# Tuning a minibinder against a RelE/ParE family toxin

The target is a RelE/ParE family toxin from a type II toxin-antitoxin system of Niveispirillum sp.

Target sequence: MPITWTAEAIGDLQSIRLYIADFNPAAAEGMARRLLDAAEGLVLFPARGERVAGNRRRLSTVPPYSIYYMLEQEQVVILRVLHDRRDISAL

Starting minibinder, 75 residues: MLFSSSFMKTVFKLLEGVEDEEERLKILFLVIALMERGPFGESIIEEYKERFPFSTDEELESSYRKAQEIIEELR

Here is the predicted structure of the unmutated complex.
């Protein structure tokens, strides 16, 4: 299934990079890449994330961040990328 | 609007030429806004200033130009 991203999810990724880069610039690049790679894994295994509400799922393979997505008819839609402790209320 | 993984990879690759992470965030904001609304939306500038209240007008102009360049590369 093709992977698509909302504007909010793209912004989430860059905000994560900025946050990490404040204390470890090299780690910021690595985290963004790991999150992108984790989301791409959903091409073959779109139902891998745990179900959280309705058609929404949560992929937690890159702690401390979770990728929130939904399965549509012919695509995976990445909705948000949130820190497991800091961003829970944003849902 | 939804964005493909190919779009994501291309934009992030083009942003590697920008060393400052905060500048990358400003440029990315403008790329997304321009893709969704087109190039002359007065609301884009207003939203930018709400999101980045300490950004100077010079920084906005530089980031806006870089965002336009990235969009041209995507065609």
């Amino acid at each position: 299934m093709p992977i698509t991203w909302t504007a909010e999810a793209i912004g989430d990724l860059q905000s994560i990079r900025l946050y990490i880069a404040d204390f470890n610039p090299a780690a910021a690049e690595g985290m963004a890449r790991r999150l992108l790679d984790a989301a791409e894994g959903l091409v073959l295994f779109p139902a891998r994330g745990e179900r959280v509400a309705g058609n929404r799922r949560r992929l937690s393979t890159v702690p401390p961040y979770s990728i929130y997505y939904m399965l549509e008819q012919e695509q995976v839609v990445i909705l948000r990328v949130l820190h497991d402790r800091r961003d829970i209320s944003a849902l | 609007m939804l964005f493909s993984s190919s779009f994501m990879k291309t934009v992030f690759k083009l942003l590697e030429g920008v060393e400052d992470e905060e500048e990358r965030l400003k440029i990315l904001f403008l790329v997304i806004a321009l893709m969704e609304r087109g190039p002359f939306g007065e609301s884009i500038i207003e939203e930018y200033k709400e999101r980045f209240p300490f950004s100077t007008d010079e920084e906005l102009e530089s980031s806006y130009r870089k965002a336009q360049e990235i969009i041209e590369e995507l065609r």

The site combines strand and helix surfaces. The target's strand containing Ile3 and Trp5 offers backbone hydrogen bonds, while Ala7, Ile10, Leu13 and Leu36 provide a hydrophobic surface, accompanied by polar Gln14 and charged Arg17, Glu29 and Glu40. The binder meets this site with its N-terminal loop and the first two of its four helices.

Every structure and binding outcome here comes from prediction, and nothing has been measured. Each step makes replacements in the template, meaning the best binder so far, and is compared with it.

## Step 1: valine in place of Met8

With valine at this helix 1 position, the design is predicted to bind far better and becomes the template. Like methionine, valine rests against the target's Trp5 and Ile10. The gains appear elsewhere: binder Phe12 now reaches target Gln14 and Arg17, and binder Glu21 reaches target Leu18. A shorter hydrophobic side chain may let both helices settle closer to the toxin.

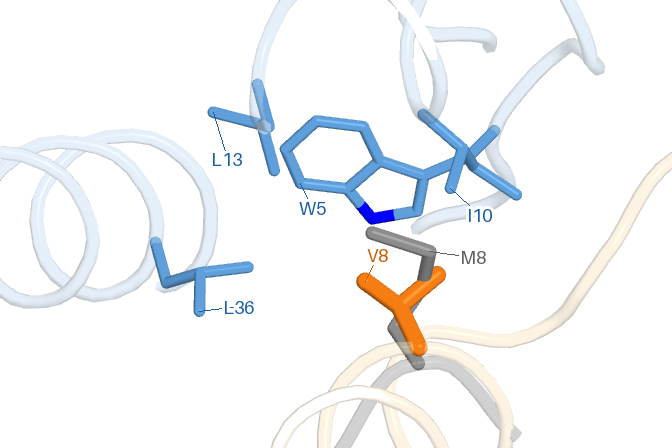
Valine in place of Met8 beside target Trp5, Ile10, Leu13 and Leu36, with the old side chain gray, the new one orange and target residues blue. Each close-up shows one of several predicted models, with close polar atoms joined by dashes; the description keeps to bonds found in a majority of the models.

## Step 2: alanine in place of Leu2, lysine in place of Glu16

This pair ranks worse and is dropped. In the binder's loop, Leu2 lies against target Thr4, Thr6 and Val77, whereas alanine only grazes the strand. In helix 1, lysine removes a like-charge pairing with target Glu29 and touches that residue. Binder Glu21 also loses a hydrogen bond to target Gln14. The losses plausibly outweigh any charge relief, though neither replacement is tested alone.

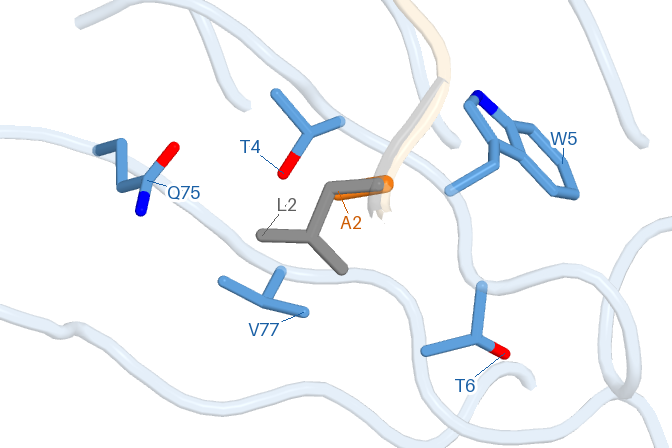
Alanine in place of Leu2, with target Thr4, Thr6 and Val77.

## Step 3: valine in place of Phe3, tyrosine in place of Ser4

The calculation strongly disfavors these loop replacements, so the template stands. Phe3 normally forms a backbone hydrogen bond with target Trp5 and covers target Ala7 and Ile10, while Ser4 only brushes the strand. The variant cannot be placed reliably on the toxin, leaving no new contacts to interpret. Either replacement could be disturbing the loop's fit.

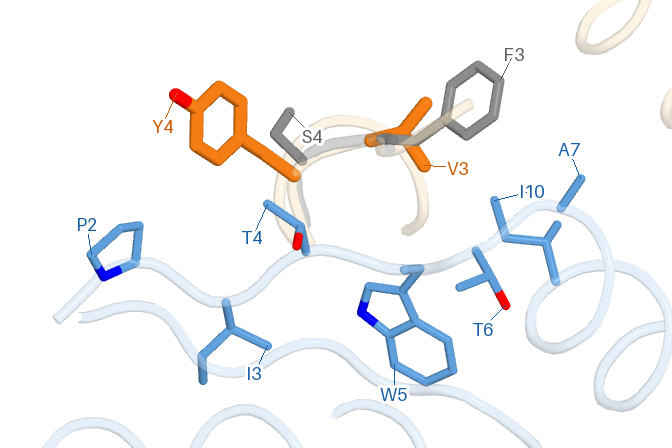
Valine in place of Phe3 and tyrosine in place of Ser4, with target Ile3, Trp5, Ala7 and Ile10.

## Step 4: leucine in place of Ile32, glycine in place of Pro39

The modelled interface improves, and both replacements are carried forward. Leucine in helix 2 touches target Ala7 and Ile10 just as isoleucine does, and binder Arg24 gains contact with target Gln14. Loop position 39 has no lasting contact before or after. Leucine's different branching may fit better, or glycine may relax the loop, but the contacts cannot tell these apart.

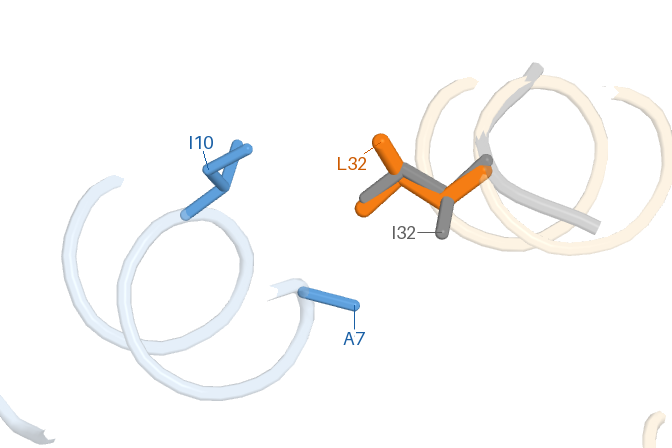
Leucine in place of Ile32, with target Ala7 and Ile10.

## Step 5: threonine in place of Arg24, phenylalanine in place of Leu32

Predicted affinity falls sharply, and both helix 2 replacements are discarded. Threonine removes a positive charge near target Arg17 but gives up the packing against target Gln14. Phenylalanine still meets target Ala7 and Ile10. Although binder Val8 gains target Leu36, binder Glu21 loses its hydrogen bonds to target Gln14 and its packing against Arg17. Together, the changes in size may shift helix 2 away from these polar partners.

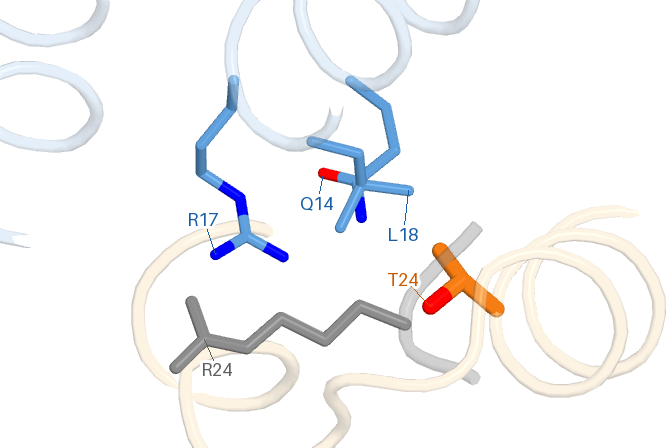
Threonine in place of Arg24, with target Gln14, Arg17 and Leu18.

## Step 6: arginine in place of Lys9, alanine in place of Gly17, serine in place of Leu25

This combination ranks better and becomes the template. In helix 1, Lys9 forms a salt bridge with target Glu40; arginine, with its broad charged tip, bridges both Asp37 and Glu40 and lies against Leu36. In helix 2, serine exchanges leucine's packing against target Gln14 for a hydrogen bond. Position 17 in helix 1 stays out of steady contact.

Elsewhere, binder Ser5 and Val8 gain contact with target Glu40 and Leu36 respectively, while binder Arg24 lets go of target Gln14. Better polar pairing is a reasonable explanation, but the credit belongs to the three replacements as a group.

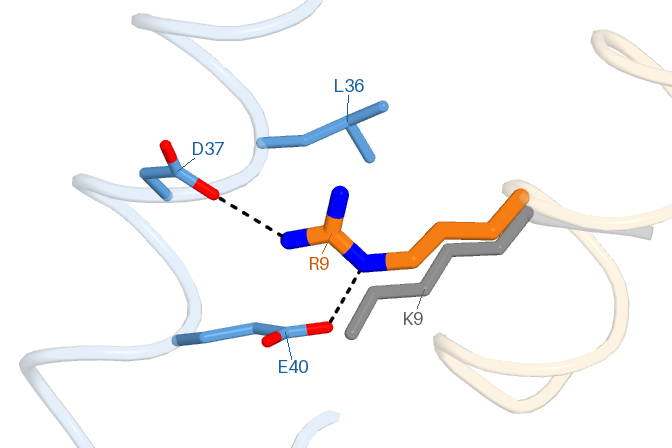
Arginine in place of Lys9, with target Leu36, Asp37 and Glu40.

## Step 7: alanine in place of Ser5, glycine in place of Arg24, phenylalanine in place of Leu60

The ranking is about the same, so the template is retained. At the start of helix 1, alanine keeps the backbone hydrogen bond to target Ile3 but loses serine's bond to target Trp5. Glycine removes the like charge near target Arg17, and position 60 in helix 4 remains outside the interface. Binder Glu16 gains a salt bridge with target Arg33. These effects may be small or may cancel.

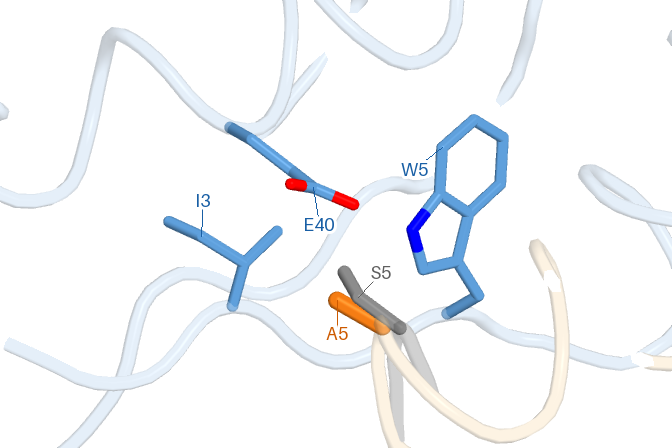
Alanine in place of Ser5, with target Ile3, Trp5 and Glu40.

## Step 8: histidine in place of Arg37, threonine in place of Ile45

Predicted affinity holds level, and neither replacement is kept. These positions in helices 2 and 3 make no persistent target contact with either set of side chains, which probably explains the tolerance.

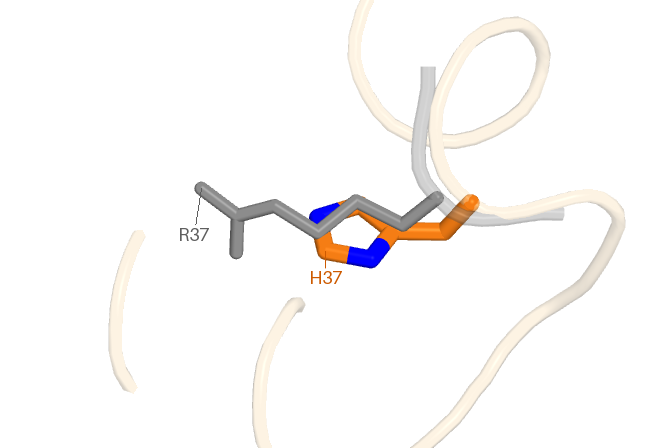
Histidine in place of Arg37, with no target residue close enough to draw.

## Step 9: alanine in place of Ser5, histidine in place of Glu22, lysine in place of Arg65

The calculation shows no clear preference, leaving the template unchanged. Alanine again preserves the backbone bond to target Ile3 while losing the bond to Trp5. Histidine in helix 2 rests on target Leu18, which glutamate only skims, but binder Val8 loses target Leu36. Position 65 in helix 4 does not engage the toxin.

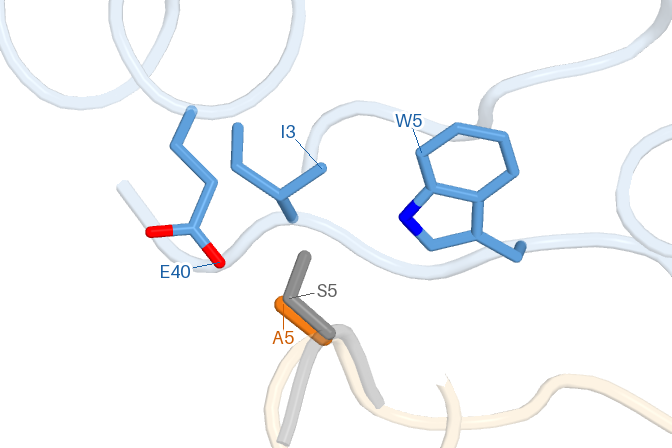
Alanine in place of Ser5, beside target Ile3, Trp5 and Glu40.

## Step 10: phenylalanine in place of Tyr48, alanine in place of Glu73

This variant ranks alongside the template and is set aside. It removes a hydroxyl from helix 3 and a charge from helix 4, at positions without steady target contact in either design.

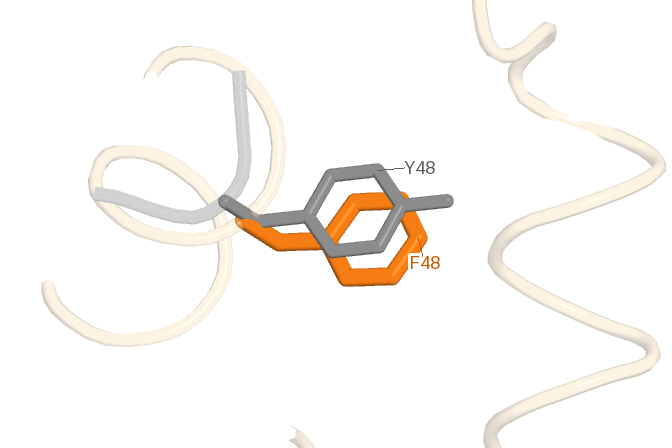
Phenylalanine in place of Tyr48, with no target residue near enough to show.

## Step 11: glutamate in place of Gln68

Predicted binding is essentially unchanged, and the template keeps glutamine. Neither side chain engages the toxin from this helix 4 position, so the added charge apparently has no target partner.

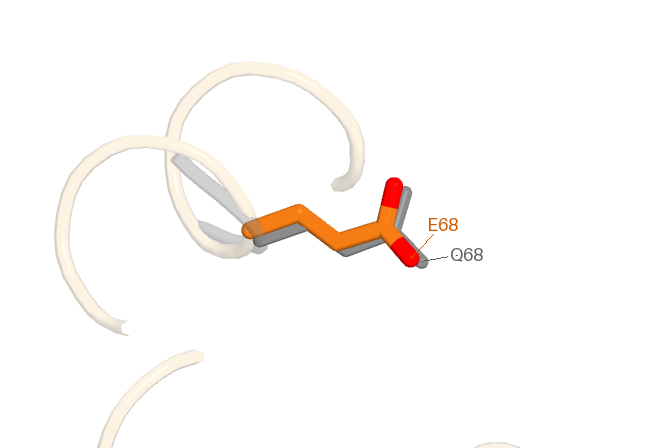
Glutamate in place of Gln68, with no target residue in drawing range.

## Step 12: valine in place of Ser4

This loop replacement ranks far worse and is rejected. Serine makes only glancing contact with target Ile3 and Trp5, yet with valine the binder has no dependable placement. Tyrosine here in step 3 accompanies the same result. Perhaps a larger, more hydrophobic side chain disrupts the backbone shape between binder Phe3 and Ser5, which both bond to the target strand. Serine also often caps the start of a helix. The direct contacts alone do not explain the loss.

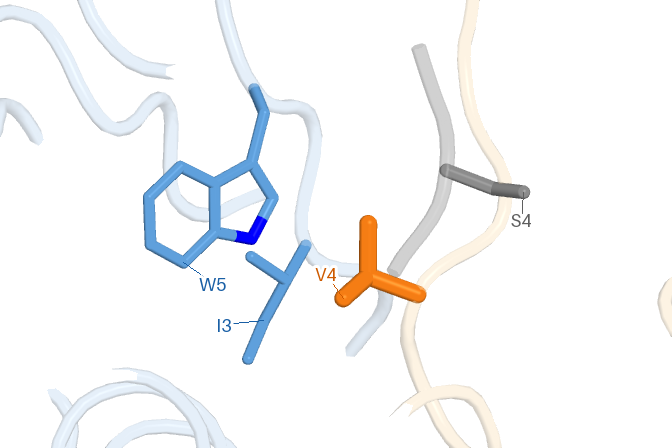
Valine in place of Ser4, with target Ile3 and Trp5.

## Step 13: lysine in place of Ser62

The modelled interface neither improves nor deteriorates, so serine stays. Even the long, charged lysine finds no stable target contact from this part of helix 4.

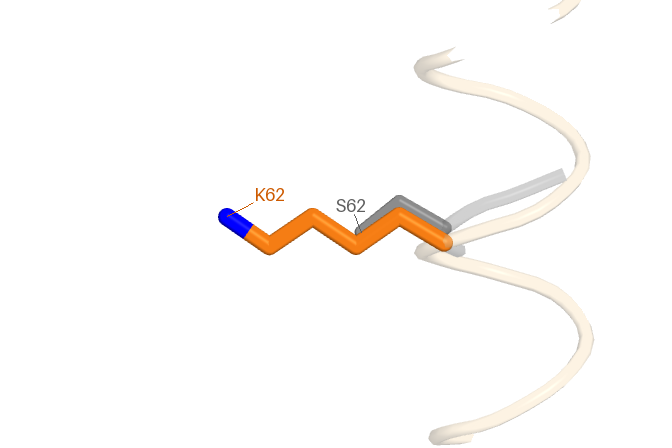
Lysine in place of Ser62, with no target residue close enough to appear.

## Step 14: alanine in place of Ser5

On its own, this replacement ranks about the same and is not adopted. Serine's hydrogen bond to target Trp5 and contact with target Glu40 disappear, while the backbone bond to target Ile3 persists. Together with steps 7 and 9, this suggests that the backbone matters more here than the hydroxyl.

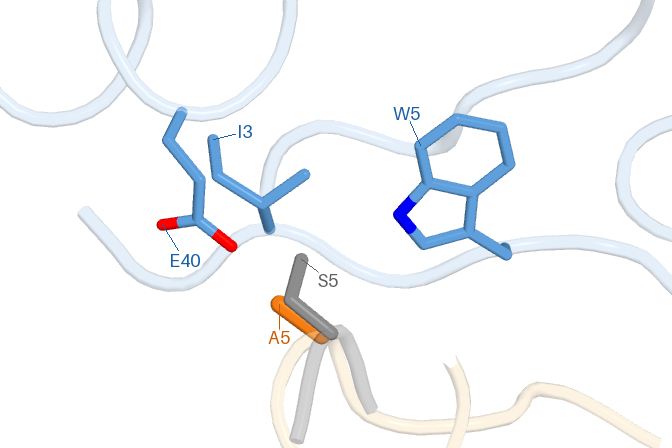
Alanine in place of Ser5, shown with target Ile3, Trp5 and Glu40.

## Step 15: arginine in place of Glu22, lysine in place of Glu50

These charge reversals leave predicted affinity about level, and the template stands. Unlike glutamate, arginine settles against target Leu18 and forms a salt bridge with target Asp22. Position 50 in helix 3 remains uninvolved. An added salt bridge need not help, possibly because water competes well for charges at an interface's edge.

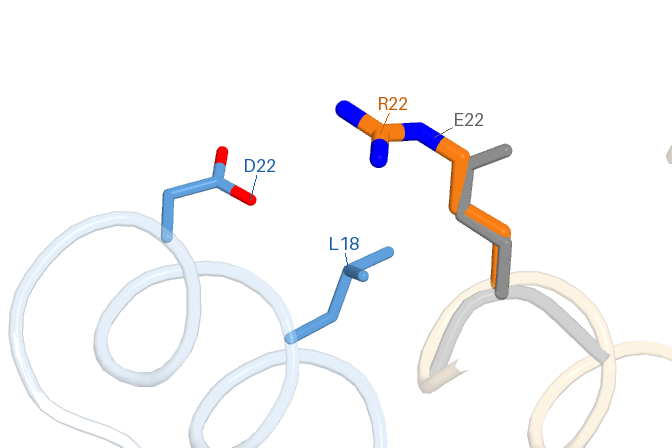
Arginine in place of Glu22, with target Leu18 and Asp22.

## Step 16: glutamate in place of Phe7, isoleucine in place of Glu21, tyrosine in place of Arg24

The modelled interface deteriorates greatly, and all three are dropped. Glutamate in helix 1 loses phenylalanine's contact with target Ile10. Isoleucine in helix 2 still touches target Leu18 but lacks Glu21's hydrogen bonds to target Gln14 and salt bridge with Arg17. Tyrosine lies against both of those residues and hydrogen-bonds to Arg17, apparently without making up the difference. No single replacement can be blamed.

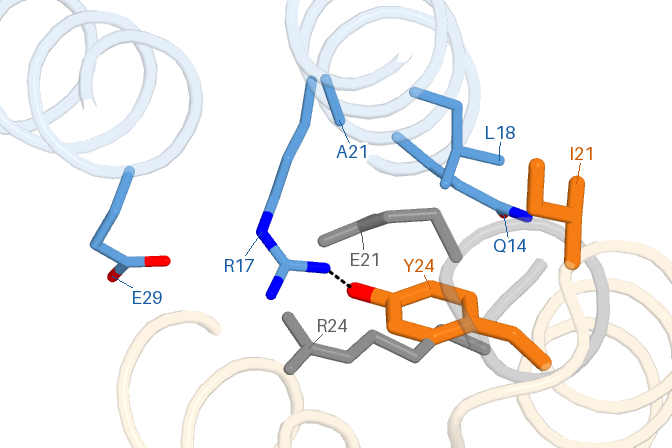
Isoleucine in place of Glu21 and tyrosine in place of Arg24, with target Gln14, Arg17 and Leu18.

## Step 17: glutamate in place of Arg24

The variant is predicted to bind worse, so arginine stays. Glutamate turns a like-charge pairing with target Arg17 into a salt bridge. However, binder Glu21 loses its own bridge to that arginine and its hydrogen bonds to target Gln14, and now sits near negatively charged target Asp22. The two glutamates may compete for one partner, so that a locally attractive change costs a wider network.

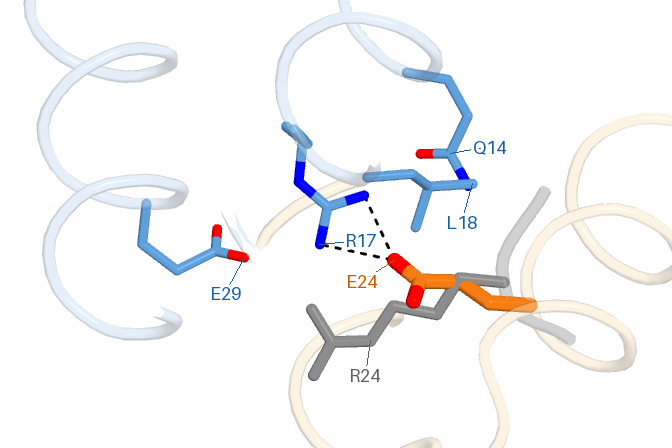
Glutamate in place of Arg24, with target Gln14, Arg17, Leu18 and Glu29.

## The resulting design and the target's preferences

The best design is the template from step 6, which ranks far better than the start. Its replacements are Val8, Arg9, Ala17, Ser25, Leu32 and Gly39.

Final sequence: MLFSSSFVRTVFKLLEAVEDEEERSKILFLVLALMERGGFGESIIEEYKERFPFSTDEELESSYRKAQEIIEELR

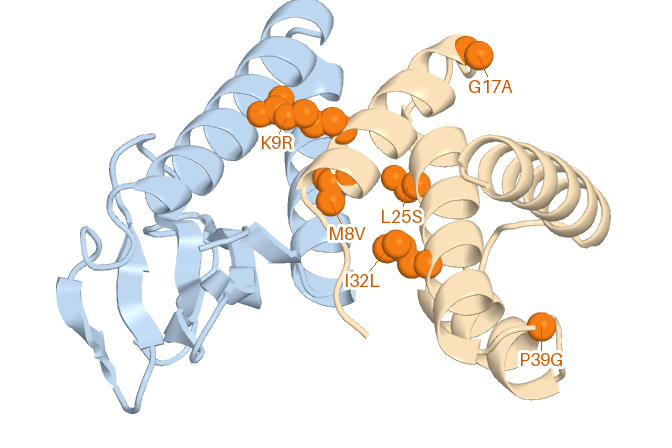
The final complex, with the target pale blue, the binder pale orange and side chains that differ from the start as orange spheres.

Along the target's strand, the predictions favor backbone hydrogen bonds from binder positions 3 and 5, with sizeable hydrophobic side chains at Leu2 and Phe3 and serine at position 4. Position 5 accepts serine or alanine. Around target Ile10, they favor compact Val8, the clearest individual gain, within a hydrophobic binder face that includes Phe7, Phe12, Leu28 and Leu32.

Among polar contacts, the favored design pairs binder Arg9 with target Asp37 and Glu40, binder Ser25 with target Gln14, and binder Glu21 with target Gln14 and Arg17. Every variant seen to lose a hydrogen bond from Glu21 ranks worse.

The predictions argue against valine at binder position 4 and glutamate at 24. Less certainly, because these replacements come in groups, they disfavor shrinking positions 2 and 3, charging position 7, making position 21 hydrophobic or enlarging position 32. The replacements tried in helices 3 and 4 offer no predicted advantage.